Scientist: The target is odorant-binding protein 7 from Culicidae, the mosquito family, possibly one domain of it. Target sequence: MLHEICIAESGASEELLRTCLGGTVPEDPASKCYIHCLFDKIDVVDEETGRILLDRLLYIIPDDVKQAVDHLTRECSHIVTPDKCETAYETVKCYFNAHDEVIKFCHLLVME
The binder is a nanobody, numbered sequentially along its chain. Starting sequence: EVQLVESGGGLVQAGGSLRLSCVASGITYDLFLMAWYRQPPGNERDWVATILDRNTNYADSVKGRFTVSRDNAKNTLYLQMNSLEPEDTATYYCWDFRSDIWGQGTLVTVSS

Predicted structure:
Amino acid sequence: MLHEICIAESGASEELLRTCLGGTVPEDPASKCYIHCLFDKIDVVDEETGRILLDRLLYIIPDDVKQAVDHLTRECSHIVTPDKCETAYETVKCYFNAHDEVIKFCHLLVME
Amino acid sequence: EVQLVESGGGLVQAGGSLRLSCVASGITYDLFLMAWYRQPPGNERDWVATILDRNTNYADSVKGRFTVSRDNAKNTLYLQMNSLEPEDTATYYCWDFRSDIWGQGTLVTVSS
């Protein structure tokens, strides 16, 4: 449901999104807007700035991971650019700079 | 406006099963991200399970025994609780991430 909605809104390619299974965040413009759509649909995008409210996402992260990522949440939550799709991409790239974490995020992108 | 109403709690013997329901009303958006929490008597509210679209995550203490699911047509979140233990005794709360609204809770008592 979320995947289909955000594909339709962004025009992202399933094939390009799946490249994240190789451990990199997709960099094409449509994939960036797909990522923004995911955050927007769960209401963690600040409407005025486009900033991703990472602190709100901590409530759903398992306790054993939460302590390890708390400093990244603080460092990456201040990212803002003029383009809200770019803001979402840069935030994800900042937050998931470890290779294994990118692959875990990728499963959300492709809903596998 | 958003209202969450839990039901299905009660008294059950150890080893038994219960299914909790959380019915959402007043919703003008898709319920992608919801969770179950519980508050044991005299203790703080603990996270139990989260559902984000189709992805589910569980606290270690309930993994393998509890299953969260959702019926989007009915705006209802479920918690199937199997192999219940006295330590599962708590008031169980449904939570919607987007609205930050909690239900009133439903009491589950597991006797030995």
How does it sit on the target?

Colleague: The model gives no pose it can be trusted on, so I can't name a contact for it. Everything we discuss, structures and binding outcomes alike, is computed, not measured.

Scientist: The first step joins p.Phe32Trp + p.Leu33Val in CDR1 with p.Asn57Phe in CDR2 and p.Asp100Glu in CDR3. None of the old residues has a reliable contact. What happens?

Colleague: The combination is predicted to bind far better than the start, so it becomes the parent. A trusted pose appears. Trp32 packs on target Met1, Leu2, Ile5 and Ile42, Val33 on Ile42 and Ile60, and Phe57 on Pro62 and Leu108, while Glu100 forms a salt bridge with Arg56. Probably the added nonpolar surface suits this greasy patch, but the four can't be ranked.

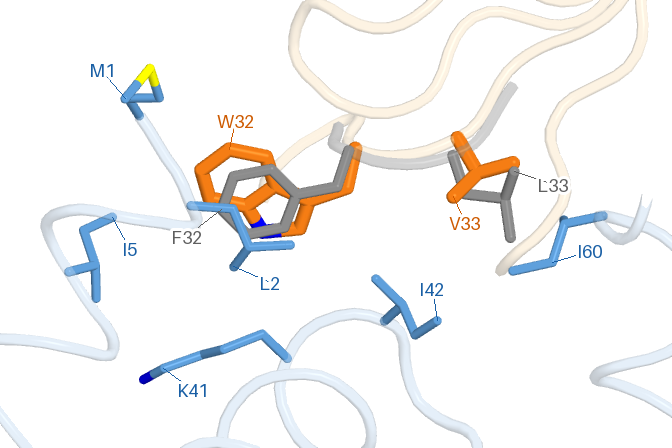
p.Phe32Trp + p.Leu33Val near target Met1, Leu2, Ile5, Lys41, Ile42 and Ile60; old side chains gray, new ones orange, target residues blue. Dashes in these pictures mark polar contacts in a single prediction; only those that persist from model to model count as bonds in the text.

Scientist: Next, p.Asp53Arg + p.Arg54Lys + p.Phe57Leu in CDR2, with p.Arg98Glu in CDR3. In the parent, Asp53 packs on target Met1 and Leu2 and hydrogen-bonds to the Leu2 backbone. Arg54 packs on Met1, Phe57 on Pro62 and Leu108, and Arg98 pairs with Asp43.

Colleague: This set is predicted to bind far worse, and the parent stays. No reliable pose remains. Two charges are reversed, and Glu98 would put a negative group where Arg98 met the acidic Asp43. That may contribute, though the step doesn't separate the four.

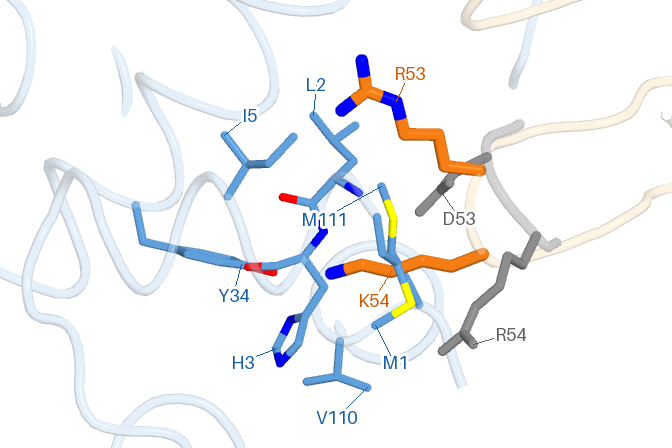
p.Asp53Arg + p.Arg54Lys laid onto the parent's pose, near target Met1, Leu2, His3, Ile5, Tyr34, Val110 and Met111.

Scientist: What about p.Asp53Ser alone? It removes the same CDR2 aspartate that touches Met1 and Leu2.

Colleague: Alone, it is still predicted to bind far worse, so Asp53 stays. The pose is lost again. Serine is smaller and uncharged, and apparently can't stand in for aspartate beside the target's first residues.

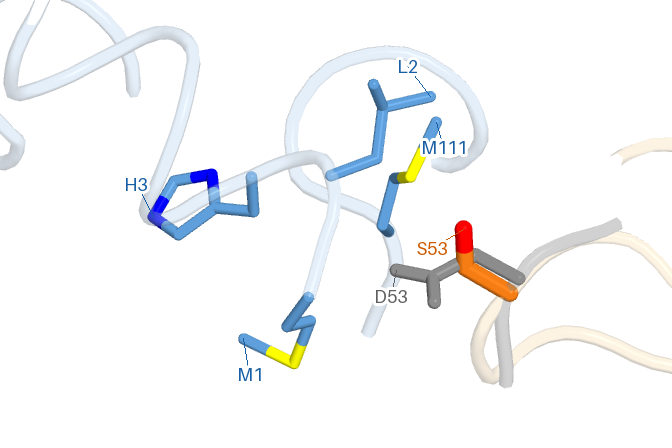
p.Asp53Ser laid onto the parent's pose, near target Met1, Leu2, His3 and Met111.

Scientist: Then p.Trp32Met, in CDR1. Trp32 covers Met1, Leu2, Ile5 and Ile42.

Colleague: The methionine variant is predicted to bind worse, and the parent is kept. Met32 still packs on Met1 and Leu2 but no longer on Ile5 or Ile42. Elsewhere, Phe57 leaves Leu108 and Arg98 loses its salt bridge with Asp43. A likely reason is that methionine lacks tryptophan's broad aromatic surface.

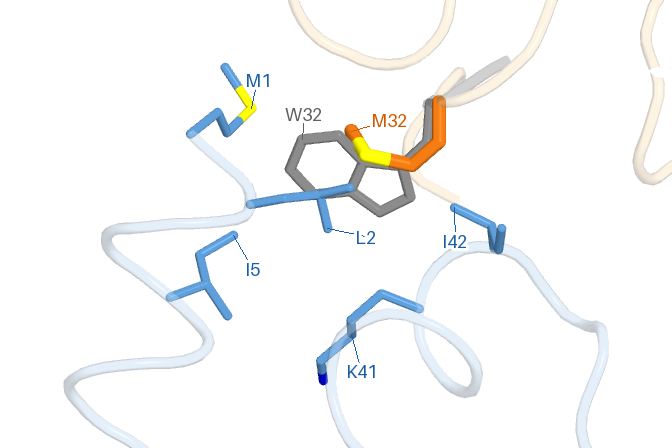
p.Trp32Met near target Met1, Leu2, Ile5, Lys41 and Ile42.

Scientist: In CDR3, p.Phe97Trp. The phenylalanine packs on Val44, Arg56, Tyr59 and Ile60.

Colleague: It is predicted to bind worse, so Phe97 remains. Yet Trp97 keeps all four contacts, and adds a side-chain hydrogen bond to the Ile42 backbone and one from its own backbone to Arg56. The contacts don't explain the loss.

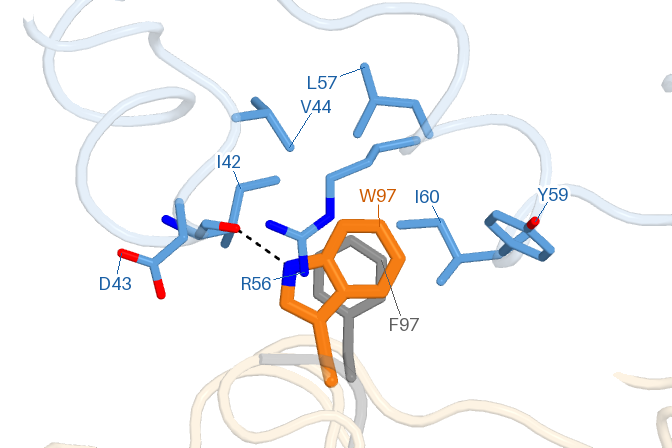
p.Phe97Trp near target Ile42, Asp43, Val44, Arg56, Leu57, Tyr59 and Ile60.

Scientist: Back to CDR2 with p.Asp53Pro, again replacing the residue that packs on Met1 and Leu2 and bonds to the Leu2 backbone.

Colleague: Proline is predicted to bind far worse here, and the parent doesn't change. There is no dependable pose. Like serine, proline has no charged group to replace the aspartate's, which may be what matters.

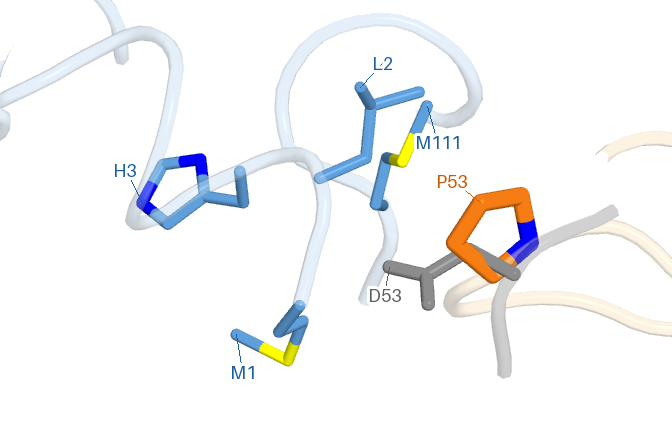
p.Asp53Pro laid onto the parent's pose, near target Met1, Leu2, His3 and Met111.

Scientist: One position earlier, p.Leu52Ile. Leu52 has only marginal contact with Leu2 and Ile60.

Colleague: This one is predicted to bind far better and becomes the new parent. Ile52 packs on Ile42 and Leu57. In the framework, Tyr37 now packs on Ile60 and hydrogen-bonds to the Tyr59 backbone, and Trp47 hydrogen-bonds to the Ile60 backbone. Some contacts go: Asp53 with Met1, Phe57 with Leu108, Phe97 with Val44. The two side chains are equally greasy isomers, so shape is the likelier cause.

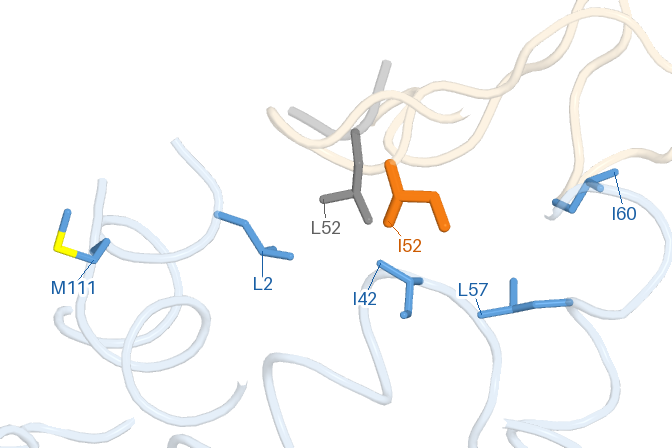
p.Leu52Ile near target Leu2, Ile42, Leu57, Ile60 and Met111.

Scientist: With that parent, p.Asn55Leu, also in CDR2. Asn55 only grazes Leu108.

Colleague: It is predicted to bind better, and it is carried forward as the parent. Leu55 packs properly on Leu108, Arg54 reaches Met111 and Phe57 reaches Val65, though Tyr37 gives up its bond to the Tyr59 backbone. A nonpolar side chain plausibly suits Leu108 better than a polar amide.

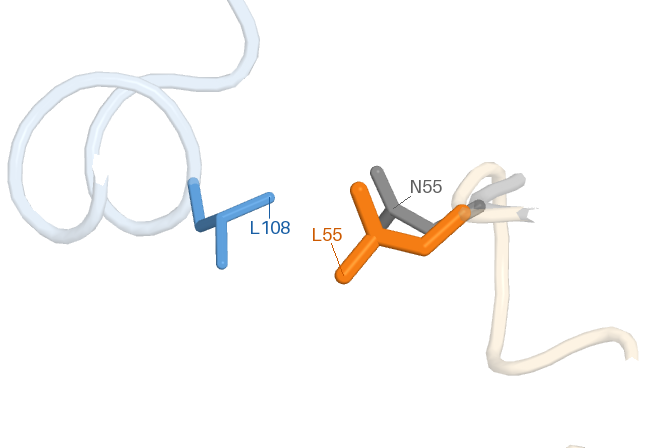
p.Asn55Leu near target Leu108.

Scientist: In CDR1, p.Val33Phe. Val33 packs on Ile42.

Colleague: Phenylalanine is predicted to bind far worse, so Val33 stays, even though Phe33 touches more: Ile42, Leu57 and Ile60. Asp30 and Tyr37 gain contacts as well. However, Ile52 loses both Ile42 and Leu57, and Trp32 swaps Ile5 for Ile42. The larger ring may be crowding Ile52 out.

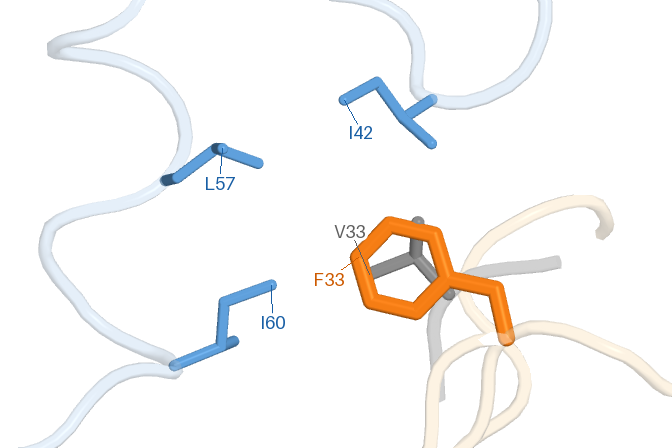
p.Val33Phe near target Ile42, Leu57 and Ile60.

Scientist: A broader step: p.Thr50Leu + p.Asp53Arg in CDR2, p.Trp95Lys + p.Phe97Asp in CDR3. Thr50 packs on Ile60 and hydrogen-bonds to its backbone, Asp53 packs on Leu2 and bonds to its backbone, Trp95 packs on Ile60, and Phe97 covers Asp43, Arg56, Leu57 and Ile60.

Colleague: Together they are predicted to bind far worse, leaving the parent in place. The pose can't be relied on. Putting charge in place of two aromatic side chains probably hurts on nonpolar ground, but no single change can be blamed.

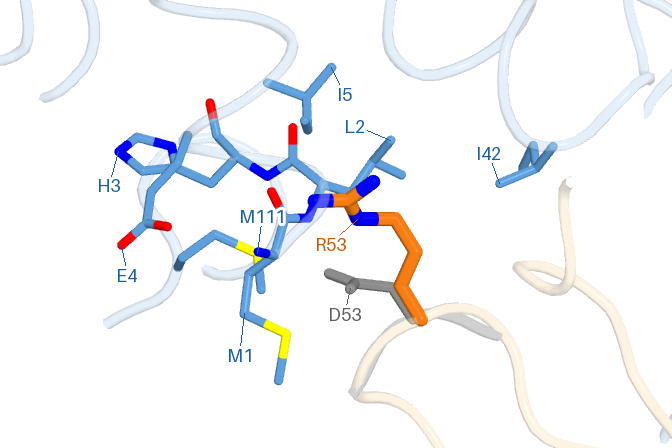
p.Asp53Arg laid onto the parent's pose, near target Met1, Leu2, His3, Glu4, Ile5, Ile42 and Met111.

Scientist: Now p.Leu55Ile, at the residue packing on Leu108.

Colleague: It is predicted to bind about the same, and the parent is retained. Ile55 also packs on Leu108, and Phe57 picks up Ile61. Both side chains are nonpolar and similar in size, which fits the small effect.

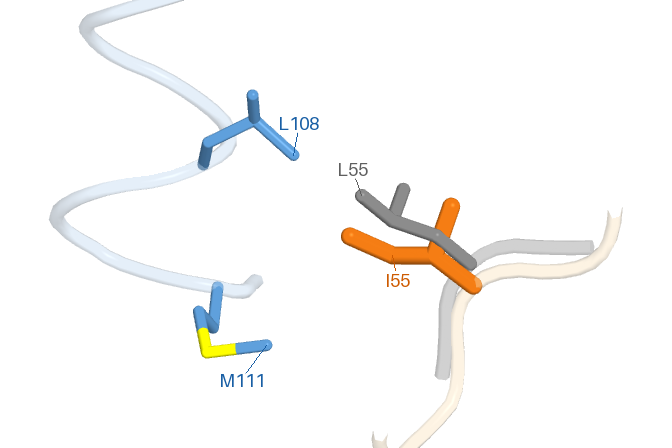
p.Leu55Ile near target Leu108 and Met111.

Scientist: And p.Phe57Tyr, in CDR2? Phe57 packs on Pro62 and Val65.

Colleague: No real change is predicted in binding here either, so Phe57 stays. Tyr57 keeps both contacts and adds Ile61. Keeping the aromatic ring seems to be enough.

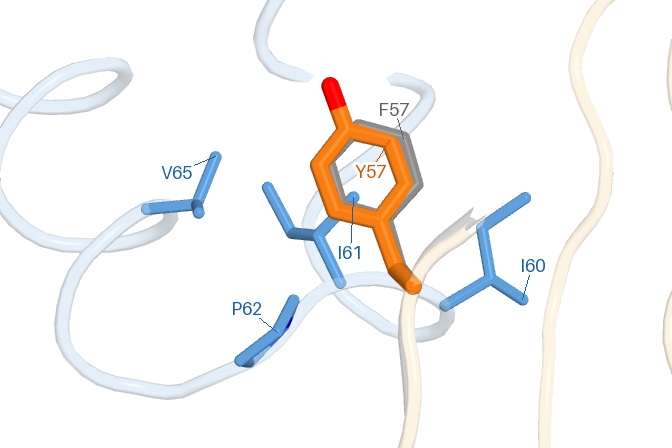
p.Phe57Tyr near target Ile60, Ile61, Pro62 and Val65.

Scientist: Next, p.Val33Ile in CDR1 with p.Leu55Pro + p.Phe57His + p.Tyr58Phe in CDR2. Val33 packs on Ile42, Leu55 on Leu108 and Phe57 on Pro62 and Val65, while Tyr58 just reaches Pro62.

Colleague: The group is predicted to bind far worse and is dropped. No trustworthy pose survives. Histidine is more polar than phenylalanine, a possible handicap beside Pro62 and Val65, but the four effects are tangled.

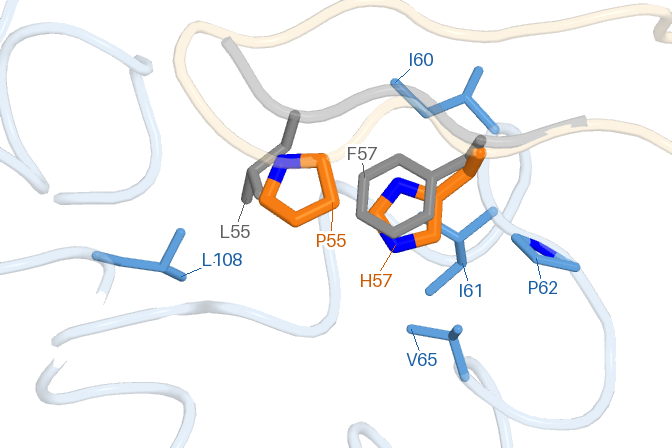
p.Phe57His + p.Leu55Pro laid onto the parent's pose, near target Ile60, Ile61, Pro62, Val65 and Leu108.

Scientist: Then p.Trp32Leu + p.Asp53Met + p.Tyr58Leu + p.Trp95Ser. Trp32 packs on Met1, Leu2, Ile5 and Lys41, Asp53 packs on Leu2 and bonds to its backbone, Tyr58 lightly meets Pro62, and Trp95 packs on Ile60.

Colleague: Predicted to bind far worse; the parent holds. Leu32 keeps only Leu2 and Lys41. Met53 packs on Leu2 and Ile42 without the hydrogen bond, Leu58 is as marginal as Tyr58, and Ser95 has no lasting target contact. Losing two large aromatic side chains probably costs packing, though the shares can't be divided.

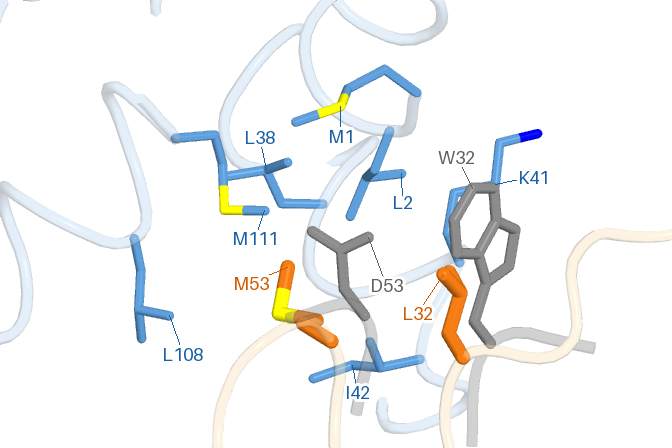
p.Trp32Leu + p.Asp53Met near target Met1, Leu2, Leu38, Lys41, Ile42, Leu108 and Met111.

Scientist: Position 55 again: p.Leu55Arg, replacing the side chain on Leu108.

Colleague: Arginine is predicted to bind far worse, so Leu55 is kept. Arg55 hydrogen-bonds to the His107 backbone but gives up Leu108. Ile52 loses Ile42 and Leu57, and Phe57 loses Val65, outweighing new contacts from Tyr37 and Phe97. A charged group is likely a poor match for Leu108.

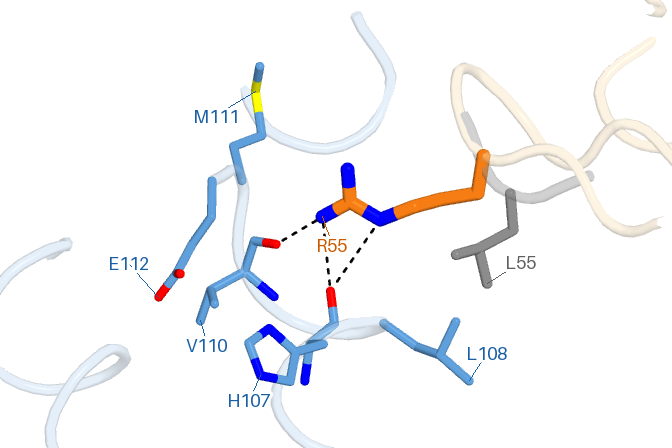
p.Leu55Arg near target His107, Leu108, Val110, Met111 and Glu112.

Scientist: What of p.Phe57Glu, where the ring packs on Pro62 and Val65?

Colleague: It is predicted to bind far worse, and the parent is unchanged. Glu57 holds Pro62 but not Val65. Ile52 loses Ile42 and Leu57, Phe97 loses Asp43, and the binder's Asp60 lies near the target's Asp64, like charge to like. New bonds from Tyr37 and from Arg54 to Glu4 don't compensate. Charge seems unsuited to this nonpolar spot.

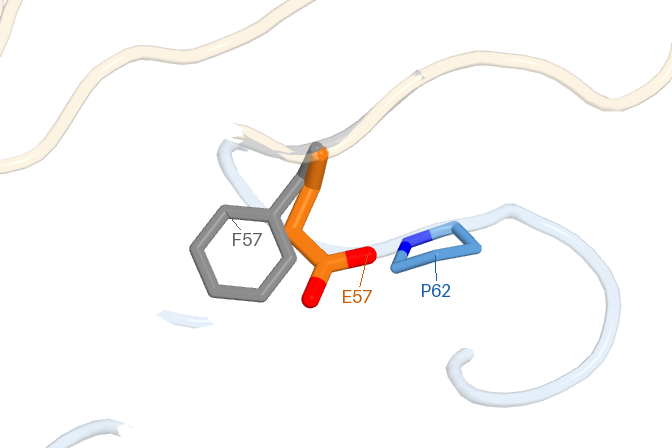
p.Phe57Glu, with the old binder laid onto the new pose, near target Pro62.

Scientist: Another combination: p.Trp32Pro + p.Ile52Leu + p.Arg98Lys + p.Glu100Asp. Trp32 packs on Met1, Leu2, Ile5 and Lys41, Ile52 on Ile42 and Leu57, and Arg98 on Asp43. Glu100 no longer has a steady contact.

Colleague: It is predicted to bind worse, and the parent stands. Pro32 retains only Leu2, Leu52 only Ile42, and Lys98 is barely in reach of Asp43. Asp100 contacts nothing steadily, and Arg54 leaves Met111. Reduced nonpolar packing is a plausible cause, without singling out one substitution.

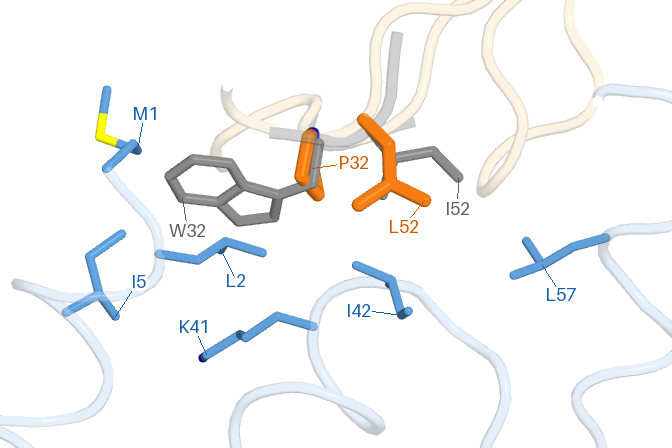
p.Trp32Pro + p.Ile52Leu near target Met1, Leu2, Ile5, Lys41, Ile42 and Leu57.

Scientist: And p.Arg54Pro, in CDR2, where Arg54 packs on Met111?

Colleague: Proline is predicted to bind worse, so Arg54 stays. Pro54 still packs on Met111, but the neighboring Asp53 no longer packs on Leu2. That disturbance may explain the result, though the contacts leave it uncertain.

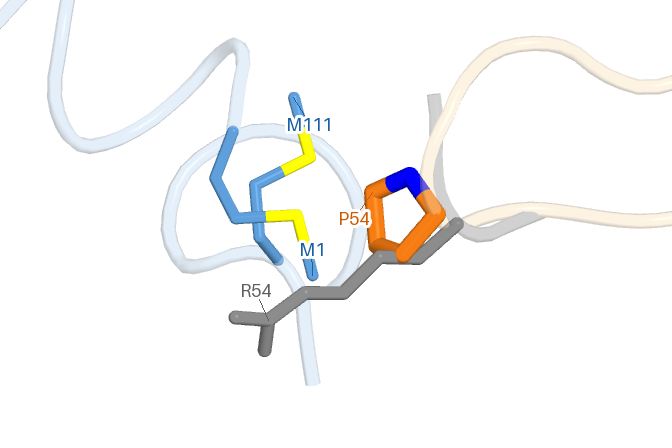
p.Arg54Pro near target Met1 and Met111.

Scientist: Which design is the overall best, then?

Colleague: The parent set by p.Asn55Leu, predicted to bind far better than the start. It carries p.Phe32Trp + p.Leu33Val + p.Leu52Ile + p.Asn55Leu + p.Asn57Phe + p.Asp100Glu. Its sequence: EVQLVESGGGLVQAGGSLRLSCVASGITYDLWVMAWYRQPPGNERDWVATIIDRLTFYADSVKGRFTVSRDNAKNTLYLQMNSLEPEDTATYYCWDFRSEIWGQGTLVTVSS

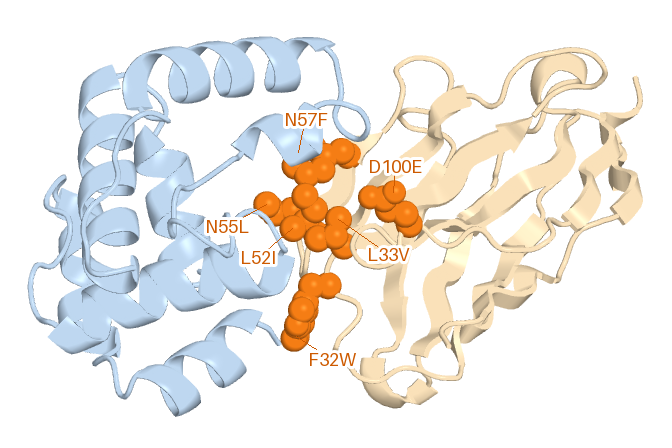
The whole final complex, target pale blue and binder pale orange, with side chains that differ from the start as orange spheres.

Scientist: What does this target want from a binder?

Colleague: The predictions favor a mostly nonpolar surface with one well-placed acid. Asp53, beside Leu2, is the clearest need: serine and proline each fail alone, and no combination that replaces it does well. Position 32 favors tryptophan over methionine against Met1, Leu2 and Ile5. Position 33 favors compact valine over phenylalanine; isoleucine was only tried in company. At 52, isoleucine beats leucine beside Ile42 and Leu57.

Position 55 wants a nonpolar side chain for Leu108, leucine or isoleucine, rather than asparagine or arginine. Position 57 wants an aromatic ring, phenylalanine or tyrosine, near Pro62 and Val65, and not glutamate. Phe97 is preferred to tryptophan, and Arg54 to proline, for reasons the contacts leave unclear. Thr50 and Trp95 meet Ile60, and Arg98 meets Asp43; keeping them looks prudent, but they were only changed in groups. Above all, avoid charge at 55 and 57, and extra bulk at 33.